The surface that the binder covers is a patch of strands and loops with a helical edge, where aromatic and aliphatic side chains lie among charged ones. It belongs to RlpA, a probable endolytic peptidoglycan transglycosylase from an unclassified member of the Bacteroidota. The 93-residue minibinder meets it with two helices and the loop between them. All structures and binding effects here are computed, and none is measured.

Target sequence: MHAQESVVDSVWKPVYCDTGYASFYANKFEGRRTANGERYRKKYFTAAHKTLPFGTFLKVTNPKNYKWVIVRVNDRGPHHKKRIIDLSFKAAKHLGIMRSSGIAKVYIEEVPKISPQQKE

Starting binder: MSKLEKRVRELLKPFVKFTEGQIDGIEDSDKEDIKMQGEVLKQAQEVYKSMLEFFKEKKIKLTEEEKELLEKIKKNLKEWEKLYKKRKKELKQ

Here is the predicted structure of the unmutated complex.
Amino acid sequence: MHAQESVVDSVWKPVYCDTGYASFYANKFEGRRTANGERYRKKYFTAAHKTLPFGTFLKVTNPKNYKWVIVRVNDRGPHHKKRIIDLSFKAAKHLGIMRSSGIAKVYIEEVPKISPQQKE
Amino acid sequence: MSKLEKRVRELLKPFVKFTEGQIDGIEDSDKEDIKMQGEVLKQAQEVYKSMLEFFKEKKIKLTEEEKELLEKIKKNLKEWEKLYKKRKKELKQ
């Protein structure tokens, strides 16, 4: 998706979506280096994803309670086939996953990327 | 309403919550956290500007609730930036 859609020069493109299981980082990971070189901090809204570029914002929705958060991808994983995303502690807390067993089905969708300077 | 328009409108509430969460965490940040916070703040400001341009260019009429959410995002980004600069100065970065 390089030149984007030439029709609009892709200010807001169709976006990645997925459904699958989420878990969250154990407390022992606080301060450890993530795959993008940052340190994991339980107090921020971050996530691990298998393939999405680092810096990607995702909207994550828990369909059981209709809660949602935005997270930023800064790590790789999960390495388990059933899980699609590992959430920071703060993200999991706000989604209500902590209270529901620590693993929950979620919907994820990419926050669209925007390139406004090509429009006019 | 297009699918894209609906998605952008539906990001408003989550973005309010995201910015509030960043504000809540900033007072206790160390030097590395603050460096990361600077990058995340910049990215969040760009998303906000792009939302405004999208609504303007598509001539989208926002509901009163949506206008209030946008104003809250604007206020949160300003507060986040203020707190970020204050904390960065305290850490002598």

Each design is compared with its parent sequence, the best binder up to that point. Edited residues are always the binder's, and the partners they touch are the target's.

The first design is G21E. Gly21, in the first helix, hydrogen-bonds through its backbone to the target's Lys90. In this variant, the predicted bond with the target is weaker than in the parent sequence. The complex has no reliable placement, so new contacts cannot be read. A glutamate might seem a natural partner for lysine, but the close backbone approach may leave little room for a side chain.

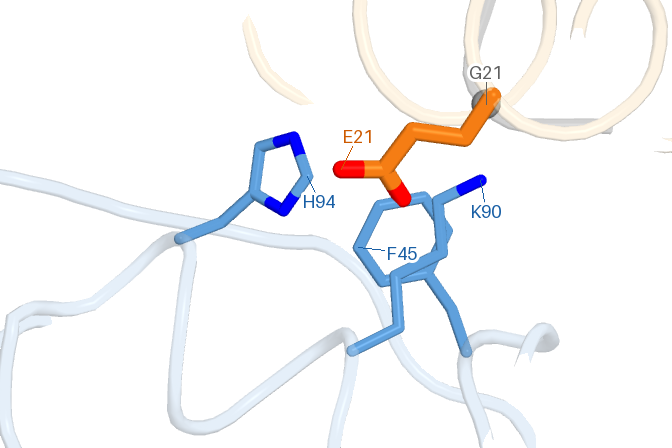
G21E laid onto the parent's pose near Phe45, Lys90 and His94, with the old side chain gray, the new one orange and target residues blue. Here and below, any dashes link polar atoms that lie close in one sampled model; the discussion ignores those that don't recur across predictions.

Q43W replaces a second-helix glutamine that rests against the target's Phe57. Modelled in complex with the target, the variant is seemingly a weaker binder. Its position is uncertain, and the indole may be too bulky for this site. The starting binder remains the parent sequence.

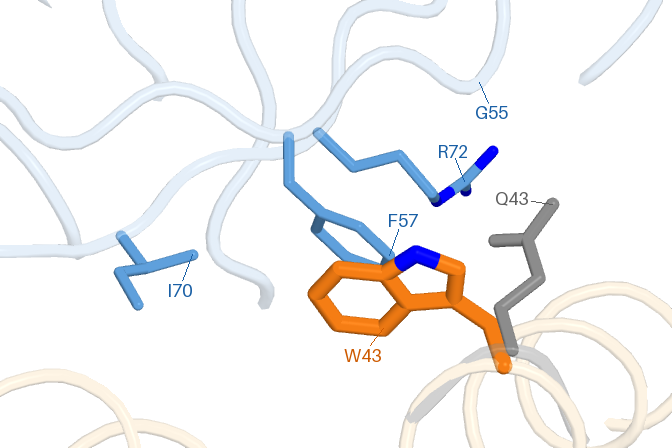
Q43W overlaid on the parent's pose, with target Gly55, Phe57, Ile70 and Arg72.

E57S changes a second-helix glutamate that has no lasting contact with the target. Here the takeaway is that predicted binding improves greatly. Ser57 only grazes the target's Val8, too little to explain so large a gain. The edit is carried forward.

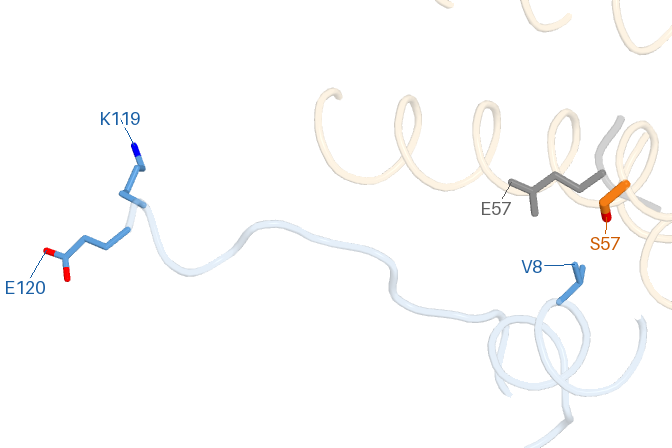
E57S with target Val8, Lys119 and Glu120.

K17L alters a first-helix lysine lying against the target's His94. Carrying K17L, the binder forms a modelled interaction much stronger than that of the parent sequence. Leu17 keeps His94 and also reaches Phe45, while the binder's Gln43 gains a hydrogen bond to the backbone of target Gly55. Leucine probably suits these rings because it covers them without bringing a charge that needs water. K17L joins E57S in the parent sequence.

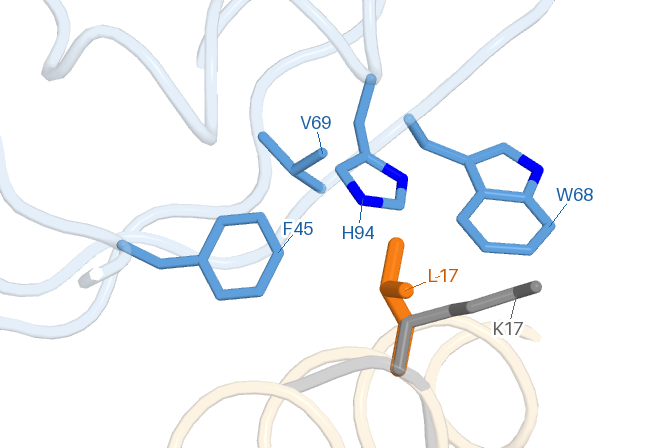
K17L beside target Phe45, Trp68, Val69 and His94.

E32Q+D33E+M36L+Q43F reworks the second helix. Glu32 forms salt bridges with Arg33 and Arg39, and Asp33 with Arg41. Met36 lies against Glu38, Tyr44 and Arg72, while Gln43 touches Phe57 and Lys113 and bonds to the Gly55 backbone. For predicted binding, the combination is very harmful. No dependable pose emerges. Disturbed charge pairs or another ring at position 43 could be responsible, but the edits cannot be separated.

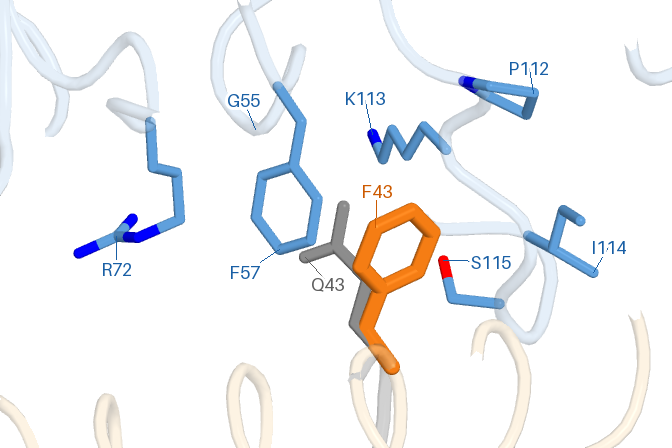
Q43F superimposed on the parent's pose, near target Gly55, Phe57, Arg72 and Lys113.

L17Y+Q22L+E32K+V47N spans both helices. Leu17 touches Phe45 and His94, Gln22 touches Tyr44, Glu32 pairs with Arg33 and Arg39, and Val47 meets Phe57. Judged against the parent sequence, the variant's computed hold on the target is far looser. The model cannot place it with confidence. A lysine facing arginines and a polar amide facing Phe57 are both plausible liabilities, though neither is tested alone.

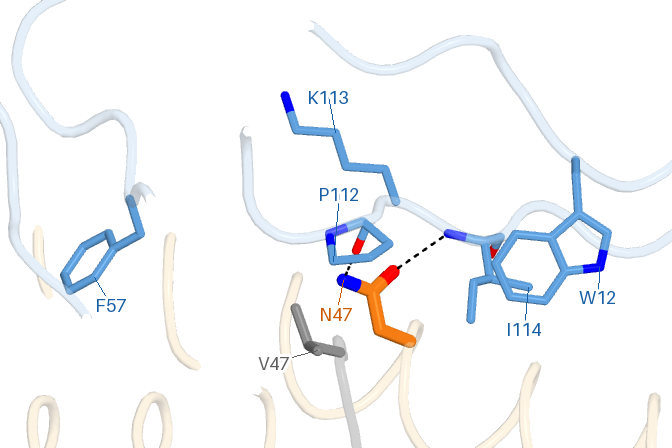
V47N with target Trp12, Phe57, Pro112, Lys113 and Ile114.

R7Y replaces a first-helix arginine that pairs with Glu109, touches the target's Pro14 and hydrogen-bonds to the backbones of Trp12 and Glu110. In the R7Y variant, the predicted bond is much weaker than in the parent sequence. Tyr7 lies against Pro14, Glu109 and Pro112 and keeps the Glu110 bond, but the salt bridge and Trp12 bond disappear, and binder Glu46 leaves target Ile114. The rigid ring may fit too awkwardly to repay those losses.

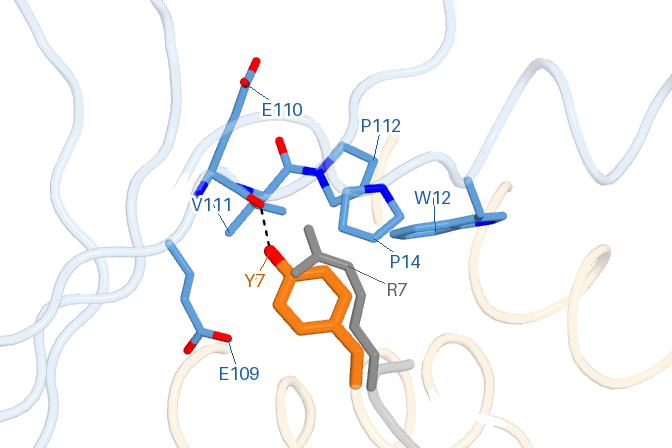
R7Y among target Trp12, Pro14, Glu109, Glu110 and Pro112.

R7K+F15E+F18Y+E46K changes that same arginine, along with Phe15, which touches Ile70, Phe18, which sits among Phe45, Phe57 and Ile70, and Glu46, which meets Ile114. Modelled with the target, the variant appears to be a far weaker binder. Its pose is unresolved. Adding a carboxylate and a hydroxyl to a hydrophobic patch is probably costly, although the other edits may contribute.

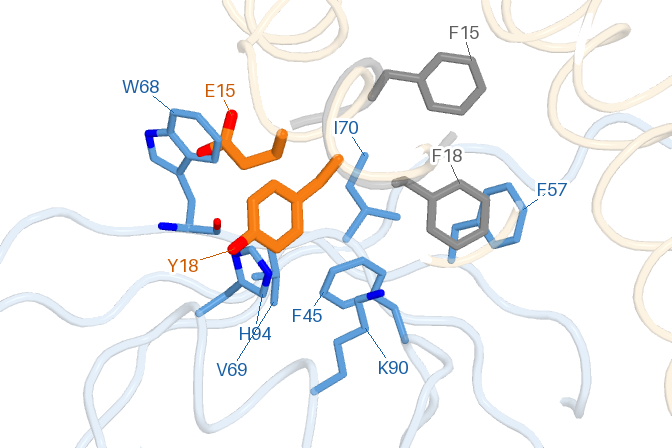
F18Y and F15E laid onto the parent's pose, with target Phe45, Phe57, Trp68 and Ile70.

In L11W+P14M+D33E+K58R, the outgoing Leu11 touches Trp12, Lys59 and Val111, and Pro14 touches Lys59, Trp68 and Ile70. Asp33 pairs with Arg41, and Lys58 with Asp9. The computed takeaway is that binding deteriorates sharply. There is no trustworthy complex to inspect. Larger side chains at 11 and 14 may crowd the first helix off the target, but no single edit can be blamed.

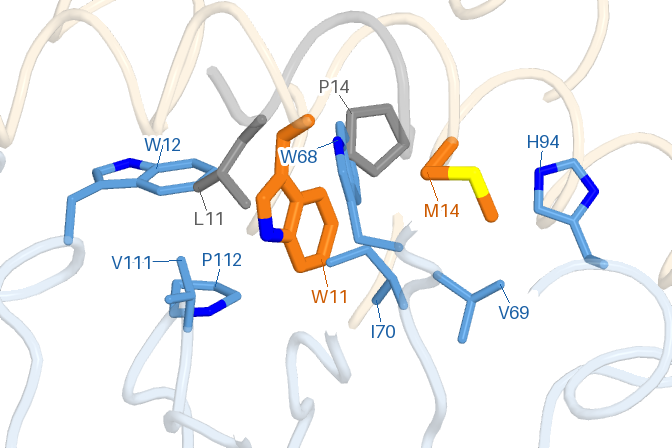
L11W and P14M with target Trp12, Trp68, Ile70 and Val111.

F54Y adds a hydroxyl to a second-helix ring that contacts the target's Val8 and Trp12. With this edit, the binder's predicted interaction is weaker than that of the parent sequence. Tyr54 keeps the same neighbours, so the contacts do not explain the drop. One possibility is that the hydroxyl gives up water without finding a partner.

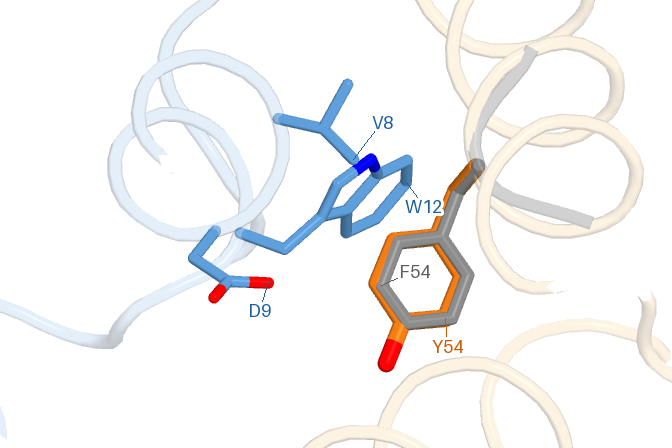
F54Y next to target Val8, Asp9 and Trp12.

R7L+E39R+Q43E+M51F edits both helices. Arg7 holds its salt bridge to Glu109 and nearby backbone bonds, Glu39 has no persistent partner, Gln43 contacts Gly55, Phe57 and Lys113, and Met51 touches Trp12. For modelled binding, the set is beneficial, and it becomes the parent sequence.

Leu7 now lies against Val15, Glu109 and Pro112, so a salt bridge at this position is evidently not required. Arg39 pairs with Glu38, despite coming close to the like charge of Arg72. Glu43 stays against Phe57 and pairs with Arg72, and Phe51 meets Val111. Elsewhere, binder Leu4 gains Pro112, Glu10 pairs with Lys59, and Leu11 gains Ile70. Binder Val8 and Leu11 leave Trp12, and Asp24 loses its salt bridge to Lys90. Better charge matching and rearranged hydrophobic contacts may both help, but the credit belongs to the group.

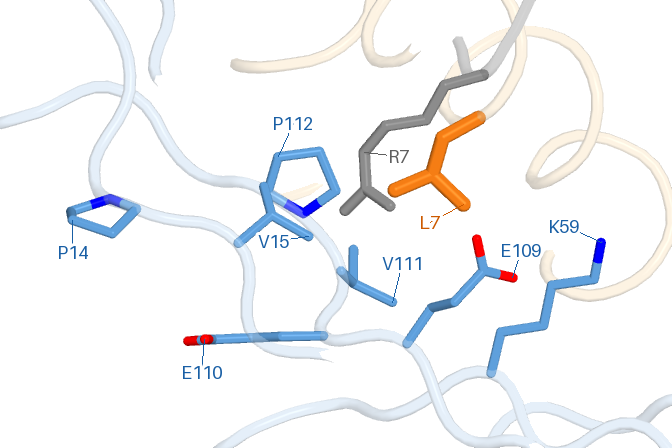
R7L with target Val15, Glu109, Val111 and Pro112.

E53V replaces a second-helix glutamate that touches the target's Ile114. Against the parent sequence, the predicted hold is neither appreciably firmer nor looser. Val53 keeps Ile114, and binder Val47 and Ser50 pick up Lys113. The contact seems indifferent to charge, and the edit is not kept.

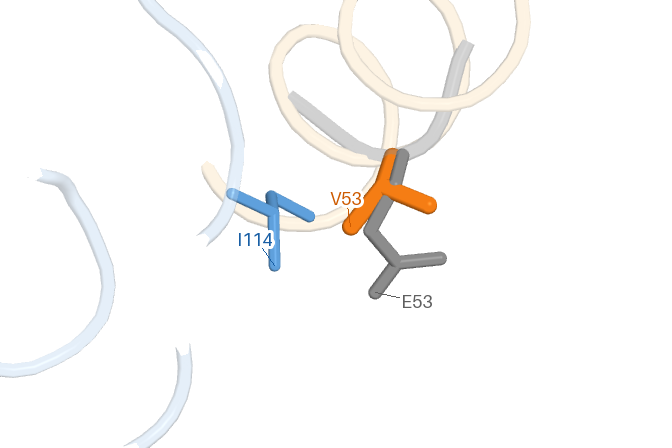
E53V beside target Ile114.

F15L+E32Q+S50I+F54M changes Phe15 at Ile70, Glu32 at Arg33 and Arg39, Ser50 at Trp12 and Ile114, and Phe54 at Trp12. In this variant, the computed bond is about as strong as in the parent sequence. Leu15 and Met54 retain their partners, Gln32 trades salt bridges for hydrogen bonds to the same arginines, and Ile50 adds Lys113. The first helix gains contacts with Pro112, Val69 and, through a backbone bond, Trp68, though binder Lys13 leaves Trp68. These sites seem to accept related chemistry, unless gains and losses cancel. The parent sequence stays.

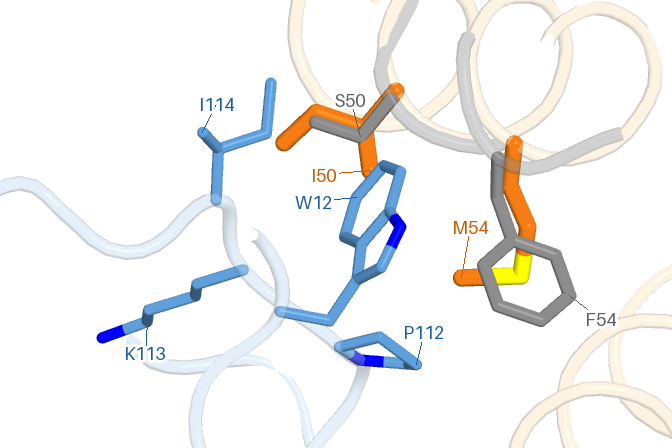
S50I and F54M with target Trp12, Pro112, Lys113 and Ile114.

F15L+F18L+G25K+S50A again alters Phe15 at Ile70 and Ser50 at Trp12 and Ile114. It also changes Phe18, which touches Phe45, Phe57, Ile70 and Arg72, and Gly25, whose backbone bonds to Lys43 and Tyr44. In the modelled complex, the variant is seemingly a much weaker binder. Leu15 keeps Ile70, but Leu18 retains only Phe57, Ala50 only Ile114, and binder Leu17 loses His94. Lys25 rests against Lys43 and Tyr44 without the backbone bonds and brings its charge near Lys90. Since F15L is tolerated in the previous design, the loss of the ring at 18 and the added positive charge are likelier causes.

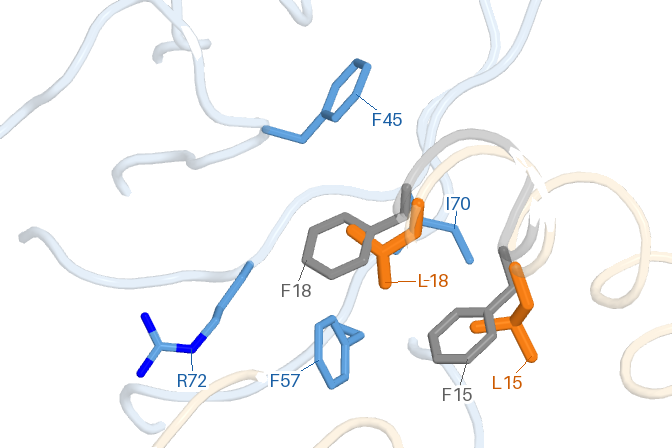
F18L and F15L with target Phe45, Phe57, Ile70 and Arg72.

R39Y replaces the binder arginine that pairs with Glu38 and sits near Arg72. The takeaway is that predicted binding holds steady. Tyr39 lies against Glu38 and hydrogen-bonds to it, so relief from repulsion may offset the lost salt bridge. Arg39 stays in the parent sequence.

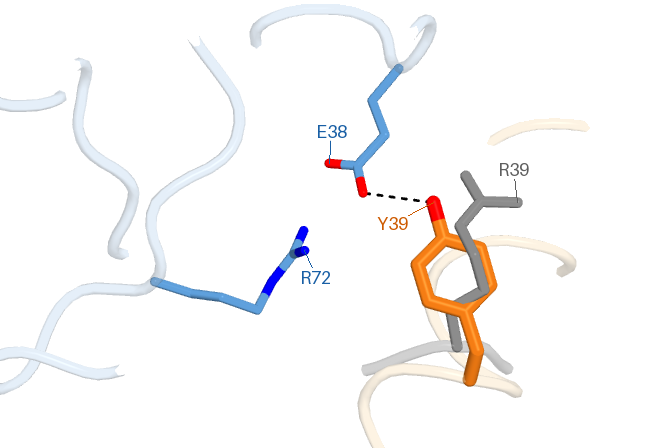
R39Y with target Glu38 and Arg72.

L7I+F15I+R39K+V47N alters Leu7 at Val15, Glu109 and Pro112, Phe15 at Ile70, Arg39 at Glu38, and Val47 at Phe57. Carrying these edits, the binder forms a weaker modelled interaction than the parent sequence does. Ile7 keeps only Pro112, Ile15 just brushes Ile70, Lys39 finds no regular partner, and Asn47 leaves Phe57 to skim Val111 and Pro112. The Glu10 bridge to target Lys59 and the Leu11 contact with target Ile70 also go. Even similar side chains seem able to thin the interface when their shape or reach differs.

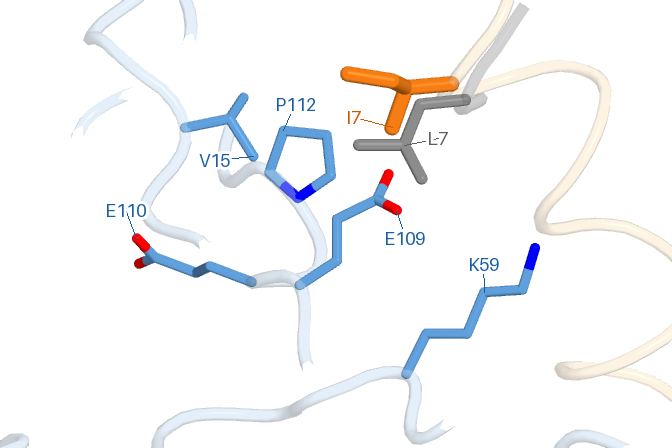
L7I near target Val15, Lys59, Glu109 and Pro112.

L4F enlarges a leucine near the start of the first helix that touches Trp12 and Pro112. For predicted binding, the edit is essentially inconsequential. Phe4 keeps Trp12 and exchanges Pro112 for Val15, while binder Leu11 loses Ile70. This edge seems to accept either hydrophobic shape, and Leu4 is retained.

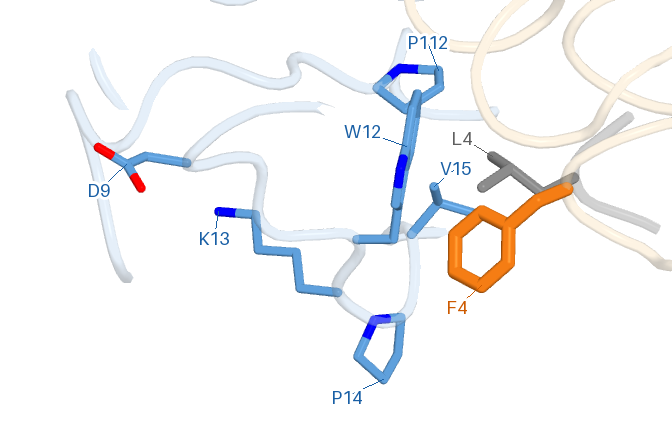
L4F with target Trp12, Val15 and Pro112.

L7N+F18H+I26S+E46S changes Leu7 at Val15, Glu109 and Pro112, and Phe18 at Phe45, Phe57, Ile70 and Arg72. Ile26 only grazes Tyr44, and Glu46 has no stable contact. Relative to the parent sequence, the computed hold is far looser. Asn7 merely hydrogen-bonds to Glu109. His18 touches Phe57, Ile70 and Val71 and bonds to the Ile70 backbone, but loses Phe45 and Arg72. The two serines change little at the interface. Binder Asp24 regains Lys90, while Glu10, Leu11 and Arg39 lose contacts with Lys59, Ile70 and Glu38, respectively. The new polar bonds probably cannot replace the hydrophobic cover given up.

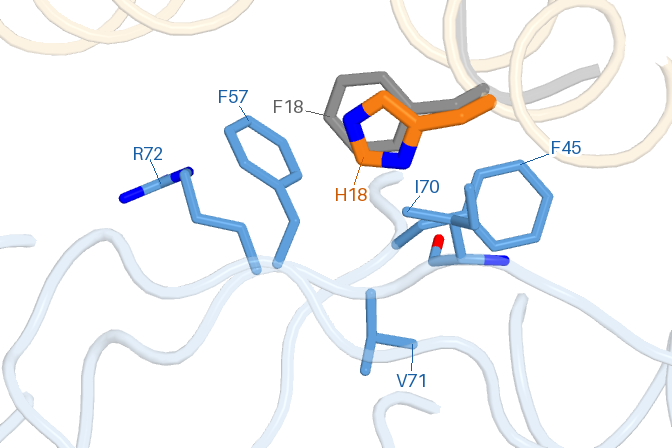
F18H among target Phe45, Phe57, Ile70, Val71 and Arg72.

L11R+D33R+E43I+E46T replaces Leu11, which nestles among Lys59, Ile70, Val111 and Pro112, and Asp33, which pairs with Arg41. Glu43 touches Phe57 and pairs with Arg72, while Glu46 lacks a consistent partner. In this variant, the predicted bond is much weaker than in the parent sequence. Its placement is unreliable. Charge in a mostly hydrophobic site, an arginine facing Arg41 and the loss of the acid beside Arg72 could each contribute.

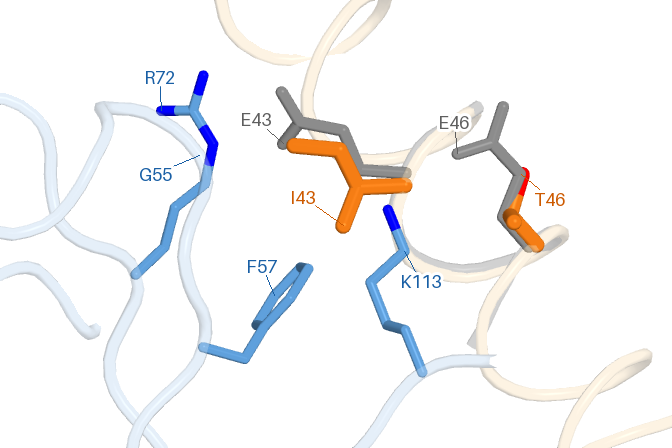
E43I and E46T overlaid on the parent's pose, with target Gly55, Phe57, Arg72 and Lys113.

The best design overall carries R7L+K17L+E39R+Q43E+M51F+E57S. It is predicted to bind far better than the starting binder, and its interface is modelled with confidence.

Final binder: MSKLEKLVRELLKPFVLFTEGQIDGIEDSDKEDIKMQGRVLKEAQEVYKSFLEFFKSKKIKLTEEEKELLEKIKKNLKEWEKLYKKRKKELKQ

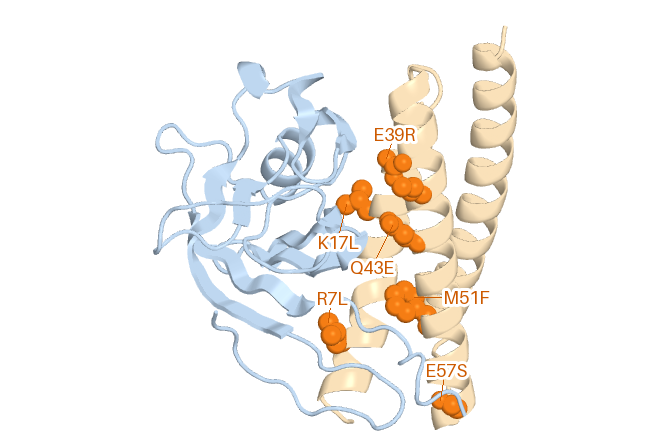
The whole final complex, with the target pale blue, the binder pale orange and side chains that differ from the start as orange spheres.

The predictions favor hydrophobic cover over the target's Phe45, Phe57 and Ile70, supplied by binder Pro14, Phe15, Leu17, Phe18 and Val47. Leucine in place of lysine at 17 is the clearest single gain that contacts explain. Every design that replaces Phe18 fares much worse, although always with other edits present. Binder Leu4, Leu7, Leu11, Phe51 and Phe54 extend this cover across the target's Trp12, Val15, Val111 and Pro112.

Around it, the models favor acids facing the target's basic residues: binder Glu10 at Lys59, Asp30 and Asp33 at Arg41, Glu43 at Arg72, and Glu32, or possibly glutamine, at Arg33 and Arg39. Arginine or tyrosine at binder position 39 serves the target's Glu38. Serine is strongly preferred to glutamate at 57, for reasons the contacts leave open, while positions 4 and 53 allow some freedom.

The predictions favor keeping glycine at binder position 21 and probably at 25, and avoiding tryptophan at 43 and tyrosine at 7 or 54. On the less certain evidence of combined edits, they also argue against polar side chains on the hydrophobic patch, extra bulk at 11 and 14, and positive charges at 25, 32 or 33, facing the target's lysines and arginines.